Side-chain swaps in a nanobody against a deazaflavin-dependent oxidoreductase

An arginine at the end of a largely hydrophobic helix marks the site considered here, on a nitroreductase family deazaflavin-dependent oxidoreductase from a Chloroflexota bacterium. The binder is a 120-residue nanobody, numbered sequentially rather than by an antibody scheme. All structures and binding outcomes below are computed, and none is measured.

Target: MTNERSYRRPSRLRVHFFDPLARFMIGRGLAPGGNSQDGSGMRVLEVRGRKTGRWYQRPVVVGAVDGRRYIVSLWGESQWARNLRANAAAKLRVGSRIEPIEGHELKNEEEKAGVLLAICRKYPSVFRRYFKVDPKQVTLEQARELATRYPVFRIEIAAVDRVQGRGDADEAPTPMRDASRTSSPL

Starting nanobody: QVQLQESGGGLVQAGGSLRLSCAASGRTSGIIVMAWFRQTPGKEREFVAAIVMSDGSTLYADSVKGRLTISRGNAKNTVSLQMNVLKPDDTAVYYCAAISLIGNILDPYWGQGTQVTVSS

Here is the predicted structure of the unmutated complex.
């Protein structure tokens, strides 16, 4: 029986690697899928802190299936997932491009399972490493199990006014520590 | 698979210099960044320096700015780390890393490491 509330520990190599270097690479447009036509790939998510009101940056992987985009919290209940749940207005950044978005958490478990199944099959090397399942053999029952542990957000394009980006010039995004168990990227 | 081979480590007196090298082989076509990390016993591996293979842009950890320089080597998918004014605190195993676009995620390949020991 899996512990649905446990935060999966990232490997030490991934944690050390992703915070400063991933933000550097993504900021220069050097991110997998940065120029994809379906909007998938690595991005920096900029999200409001739910307690502090400050903007925070996190590298995330955007998946695209059936004409919709999603972000999965690959470490389980992360700080960025909690922040995005509290305030749906956020931004995705790659290079100089900034995309205002709203992130809406999928709450229906069967919908989440269906999305997770499709994402695992479309992006097998990403999810093999984080979910410990064979993405080519993943079953709907395994996807239902994953749905109980991993927050999934659907991304929608937002008008600038709805993202509340107008005040963020005086509140620059603050990188969170990469060793935090609740705020790891990816 | 990508294989990374580090070389150039050794023993050096404080204030001295070493040059580390790393060559990538195998399926190297997707490598976009090469980097150096280091690890002391009992600590987690820490970032040292990285270079973008396409344009030579660099990033350094604050602890090494001005003393360590990463550069692309003469051969494709080769990098070096010039280490100057070495301090005992620079003693560590130095690991080369390569970051590739394979699989739609940033996923480093690691070398086996090379020991650098700086005596006082």
């Amino acid at each position: 029986m899996t512990n649905e509330r446990s935060y999966r520990r990232p490997s030490r190599l991934r944690v050390h690697f992703f915070d400063p270097l991933a933000r550097f690479m993504i900021g220069r447009g050097l991110a997998p899928g940065g120029n994809s036509q379906d909007g998938s790939g690595m991005r920096v998510l900029e999200v409001r802190g739910r307690k502090t009101g400050r903007w925070y940056q996190r590298p995330v992987v955007v998946g695209a299936v059936d004409g919709r985009r999603y972000i999965v919290s690959l470490w389980g209940e992360s700080q960025w997932a909690r922040n995005l749940r509290a305030n749906a207005a956020a931004k995705l950044r790659v290079g100089s491009r900034i995309e205002p978005i709203e992130g809406h958490e999928l709450k229906n478990e069967e919908e989440k399972a269906g999305v997770l199944l499709a994402i695992c099959r479309k992006y097998p090397s990403v999810f093999r490493r984080y979910f410990k399942v064979d993405p080519k053999q993943v079953t709907l029952e395994q996807a239902r199990e994953l749905a109980t542990r991993y927050p999934v957000f659907r991304i929608e394009i937002a008008a600038v006014d709805r993202v509340q980006g107008r005040g963020d010039a005086d509140e620059a995004p603050t990188p969170m520590r990469d060793a935090s168990r609740t705020s790891s990227p990816l | 698979q990508v294989q990374l081979q580090e070389s150039g480590g050794g023993l050096v007196q404080a204030g001295g210099s070493l040059r580390l090298s790393c060559a990538a082989s195998g399926r190297t076509s997707g490598i976009i960044v090469m980097a150096w990390f280091r690890q002391t016993p009992g600590k987690e591996r820490e970032f040292v320096a990285a270079i973008v293979m396409s344009d030579g842009s660099t990033l350094y950890a604050d602890s090494v700015k001005g003393r360590l320089t990463i550069s692309r080597g003469n051969a494709k998918n080769t990098v070096s780390l010039q280490m100057n004014v070495l301090k005992p605190d620079d003693t560590a195993v130095y690991y080369c890393a390569a970051i590739s676009l394979i699989g739609n995620i940033l996923d480093p390949y690691w070398g086996q490491g090379t020991q650098v020991t700086v005596s006082s």

In the starting model, that arginine, target R28, forms a salt bridge with binder D55 and a hydrogen bond with binder S57, both in CDR2. Hydrophobic side chains from the three CDRs and the framework cover target F17, F18, L21, F24, M25 and L30. This design is the first lead, and each step is made from and compared with the current lead. Swap positions always refer to the binder.

Step 1. The swaps are A to F at position 50, D to Y at 55 and L to M at 59 in CDR2, with N to M at 104 in CDR3. Predicted binding is about the same, and the lead stands. In a shifted pose, binder F50 reaches target F17, L21 and F24, and binder M104 meets target G41 and V61. Binder Y55 trades the salt bridge for contact with target L30, while binder M59 lets go of target L21. Gains and losses may cancel.

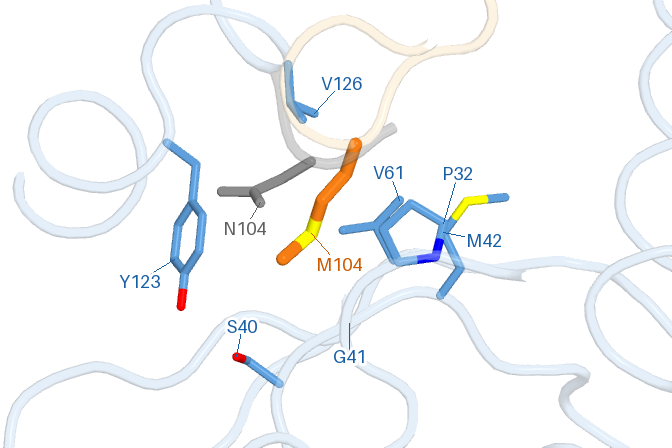
N to M at position 104 near target G41, V61 and V126, with the old side chain gray, the new one orange and target residues blue. Only one of the repeated predictions is pictured each time, with dashes for its possible hydrogen bonds; the text counts only contacts that most of the models share.

Step 2. L to D at position 106 and P to H at 108, both in CDR3, give a predicted loss and are dropped. The variant cannot be placed reliably on the target. Binder L106 lies against target F18 and M42 in the lead, so a carboxylate there is plausibly costly to bury, although the histidine may contribute.

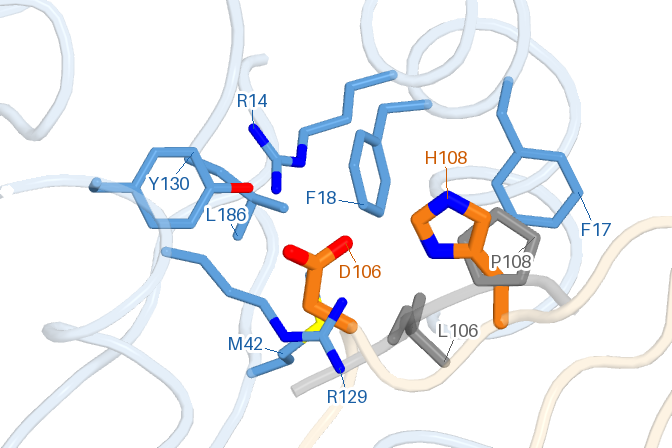
L to D at position 106 and P to H at 108, laid onto the earlier pose near target F17, F18 and M42.

Step 3. L to Q at position 101 leaves predicted binding essentially unchanged and is not kept. The CDR3 leucine only grazes target A31 and P32, whereas glutamine rests on P32 in a shifted pose. This position seems exposed enough to accept a polar group.

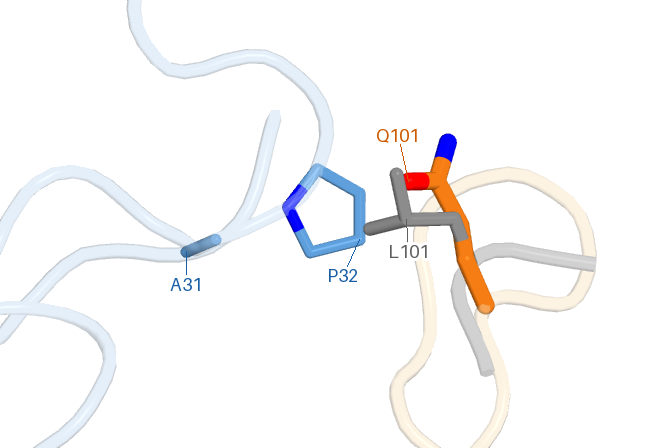
L to Q at position 101, beside target A31 and P32.

Step 4. S to V at position 57 makes no clear difference to predicted binding, so serine stays. Valine gives up the hydrogen bond to target R28 but lies against that residue and target F24, apparently an even exchange.

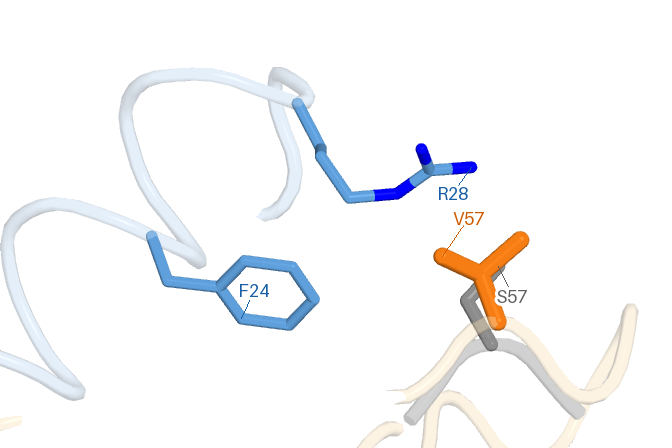
S to V at position 57, beside target F24 and R28.

Step 5. V to P at position 52 is predicted to destabilize the complex greatly and is discarded. The CDR2 valine sits against target F24 and L30, and no dependable pose emerges with proline. Proline restricts the backbone and lacks an amide hydrogen, so it may distort the loop that also carries binder D55 and S57.

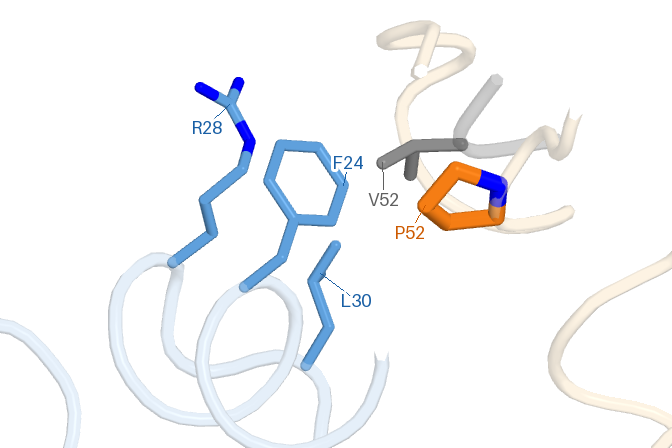
V to P at position 52, with target F24, R28 and L30.

Step 6. With I to L at position 32, the design is expected to be a weaker binder, and isoleucine stays. This CDR1 residue keeps target M25 but loses target L30. The pose moves, separating binder V52 from target F24 and breaking the hydrogen bond from binder S57 to target R28. Since the side chains are isomers, branching probably matters here.

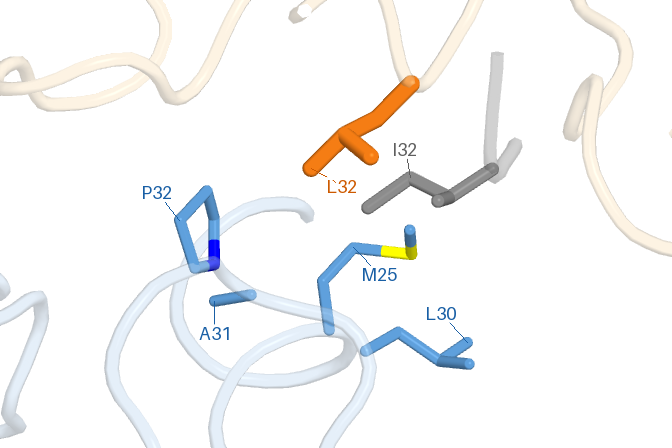
I to L at position 32, with target M25, L30, A31 and P32.

Step 7. V to I at position 33 in CDR1 and D to L at 107 in CDR3 bring a predicted loss, and neither is kept. Binder I33 touches target M25 as valine does. Binder L107 still lies against target R129 but cannot form aspartate's salt bridge. That is the visible difference, but extra bulk at position 33 could also be responsible.

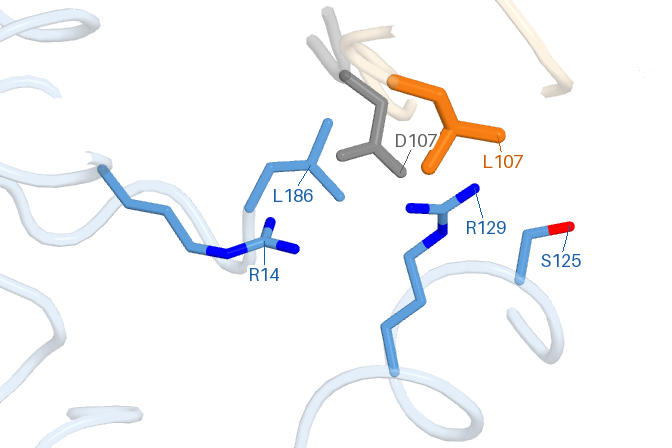
D to L at position 107, with target R14, S125 and R129.

Step 8. The design with D to S at position 55 is predicted to bind more weakly and is set aside. The salt bridge to target R28 disappears, and serine merely brushes target L30. As the binder shifts, its I32 leaves target L30 and its V52 leaves target F24. The charge pair probably helps to position CDR2, a loss that added packing may offset in step 1.

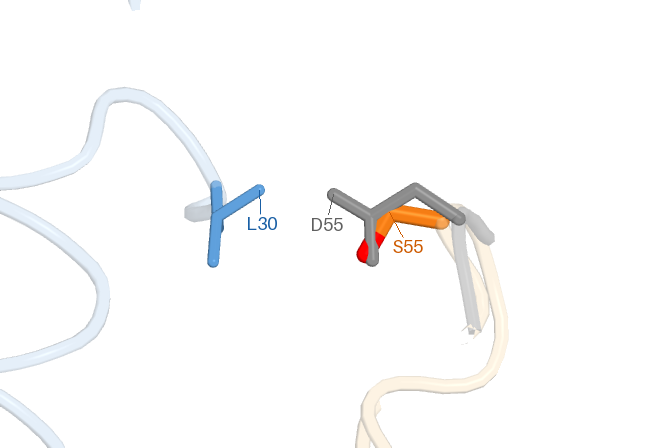
D to S at position 55 near target L30, with the old binder laid onto the new pose.

Step 9. V to M at position 52, D to Q at 55, T to Y at 58 and D to I at 107 produce a large predicted loss, leaving the lead as it is. The model settles on no trustworthy arrangement. The swaps remove the acids paired with target R28 and R129 and add CDR2 bulk near target F24, but their effects cannot be separated.

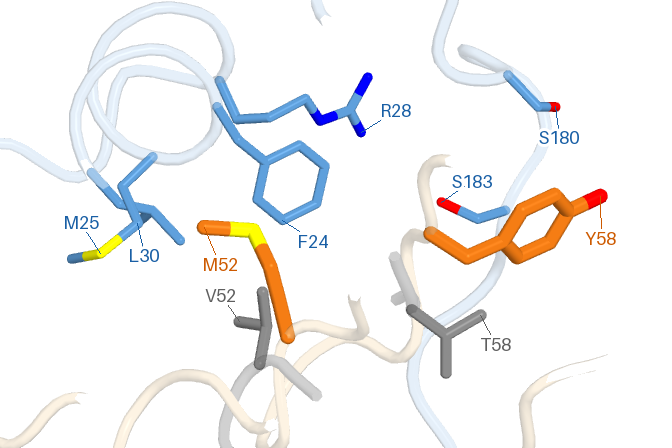
V to M at position 52 and T to Y at 58, with target F24, M25, R28 and L30.

Step 10. I to P at position 32, V to A at 33, I to L at 105 and L to R at 106 are together predicted to destabilize the complex, and all are dropped. The variant's placement is uncertain. Likely costs include disturbed CDR1 packing on target M25 and a charge introduced where binder L106 meets target F18 and M42.

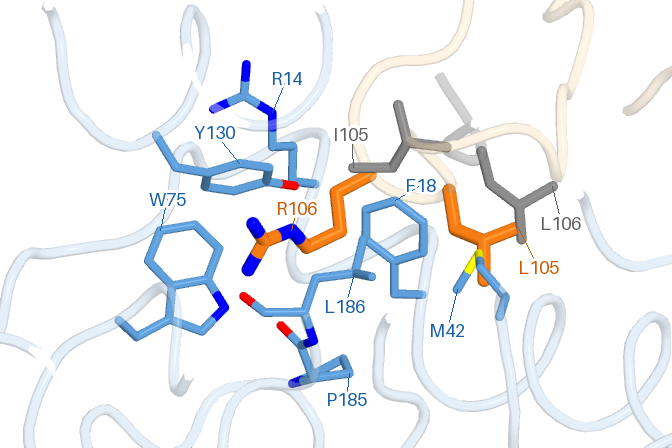
I to L at position 105 and L to R at 106, laid onto the earlier pose near target R14, F18 and M42.

Step 11. L to F at position 106 yields a predicted gain and becomes the current lead. Leucine touches target F18 and M42, whereas the ring reaches target A22, M25, I26, L30, A31 and P32 as well as M42. Binder I105 also gains target R129, while binder I32 loses target L30. The larger side chain appears to fill a hydrophobic pocket between the helix, the following loop and a strand.

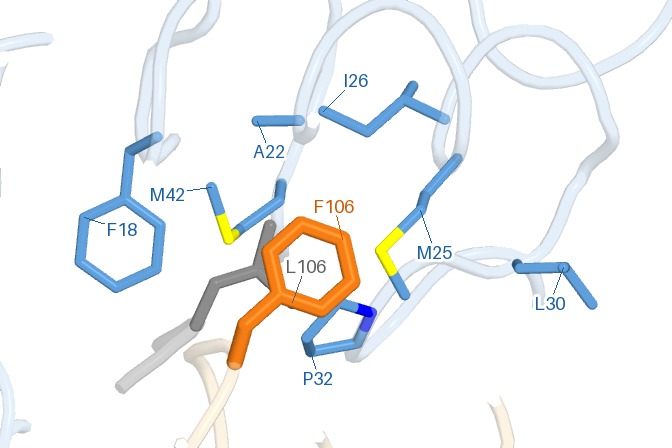
L to F at position 106, among target F18, A22, M25, I26, L30, P32 and M42.

Step 12. With D to N at position 55, I to K at 99, L to F at 101 and P to V at 108, the design is expected to be a much weaker binder and is discarded. No reliable pose is found. Lysine replaces a CDR3 isoleucine resting on target L21 and M25, and asparagine removes a charge facing target R28. Either could hurt, though no swap is isolated.

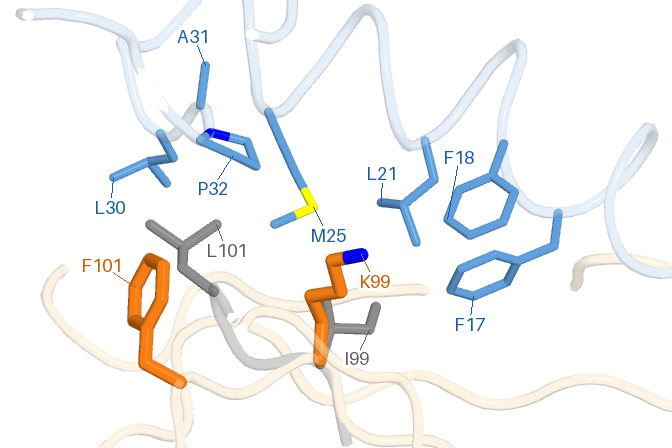
L to F at position 101 and I to K at 99, laid onto the earlier pose near target L21, M25, A31 and P32.

Step 13. S to D at position 57 and N to D at 104 are predicted to stabilize the complex, and both enter the current lead. Binder D57 replaces a hydrogen bond to target R28 with a salt bridge and also touches target F24. Binder D104 retains contact with target Y123 and adds hydrogen bonds to the side chain and backbone of target S125. Carboxylates suit both settings, and either swap may carry the gain.

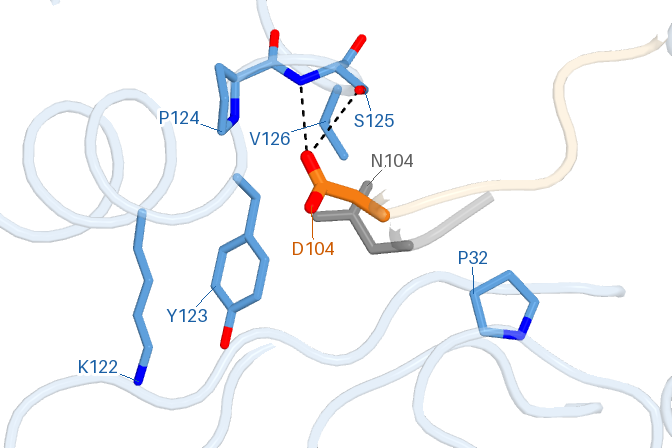
N to D at position 104, with target K122, Y123, S125 and V126.

Step 14. L to V at position 59 causes a large predicted loss and is not kept. The shorter side chain holds target F24 but no longer reaches target L21. Elsewhere, binder D104 loses its packing on target S125 and its hydrogen bond to that backbone. These changes do not readily explain so large an effect.

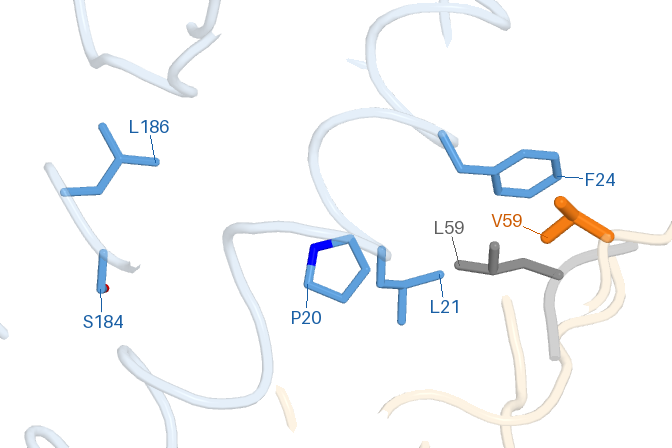
L to V at position 59, with target P20, L21 and F24.

Step 15. After D to N at position 104 and F to N at 106, the design is predicted to bind far more weakly, so the lead stands. Binder N106 leaves the pocket and hydrogen-bonds to target R14, while binder N104 loses the hydrogen bonds to target S125. The pose shifts, bringing binder I105 onto target A22 and M25. Step 11 suggests that losing the ring accounts for part of the cost.

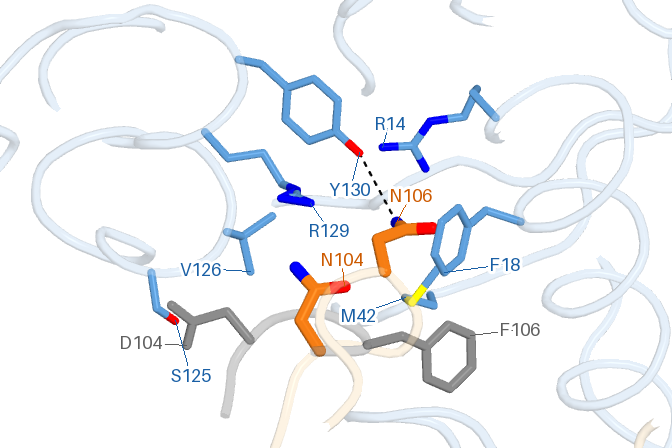
F to N at position 106 and D to N at 104 near target R14, F18, M42 and S125, with the old binder laid onto the new pose.

Step 16. With L to S at position 59, L to I at 101, I to V at 105 and D to K at 107, the design is predicted to bind more tightly and becomes the current lead. Binder S59 keeps target F24 but loses L21, binder I101 keeps target A31 and P32, and binder V105 retains only target S125 and V126. Binder K107 has no stable partner, so the salt bridge to target R129 goes. Binder A50 gains target F24, while binder D104 loosens from target Y123 and S125. Contacts are mostly lost and do not explain the gain.

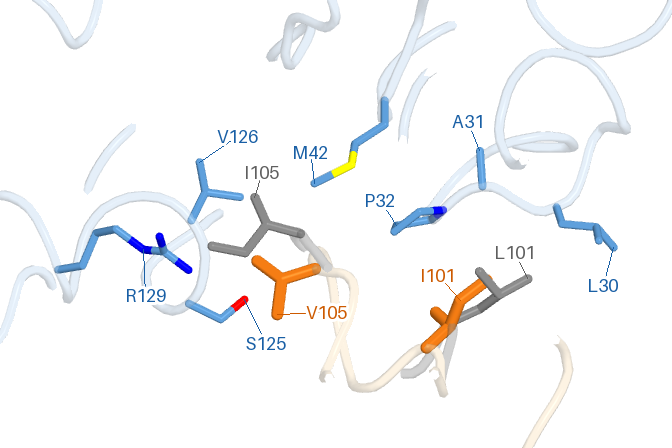
I to V at position 105 and L to I at 101, with target A31, P32, S125 and V126.

The design from step 16 is the best overall and is expected to be a much stronger binder than the start, with a confidently modelled interface. It carries D57, S59, I101, D104, V105, F106 and K107.

Final nanobody: QVQLQESGGGLVQAGGSLRLSCAASGRTSGIIVMAWFRQTPGKEREFVAAIVMSDGDTSYADSVKGRLTISRGNAKNTVSLQMNVLKPDDTAVYYCAAISIIGDVFKPYWGQGTQVTVSS

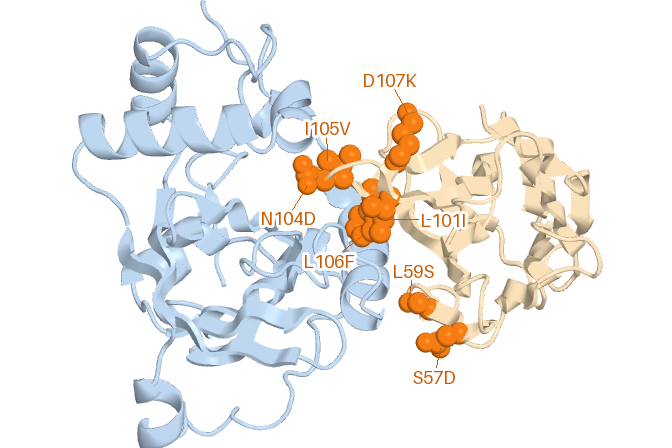
The whole final complex, with the target pale blue, the binder pale orange and side chains that differ from the start as orange spheres.

The predictions favor a binder that covers the target's hydrophobic helix and offers negative charge to the arginine at its end. The clearest preference is for phenylalanine at binder position 106, in the pocket around target M25, I26 and M42. Branched aliphatic residues at binder I32, V33, V52 and I99 cover the surface around target L21, F24 and M25, while framework F37, F47 and W110 meet the stretch from target F17 to L21. Aspartate at binder position 55 is favored opposite target R28, and aspartates at 57 and 104 are supported as a pair.

The predictions disfavor leucine at binder position 32, proline at 52, serine at 55 and valine at 59. Evidence from combined swaps also argues against polar or charged residues at 106 and lysine at 99. Position 59 follows no simple size rule, since the best design has serine there, and the salt bridge from position 107 to target R129 appears dispensable.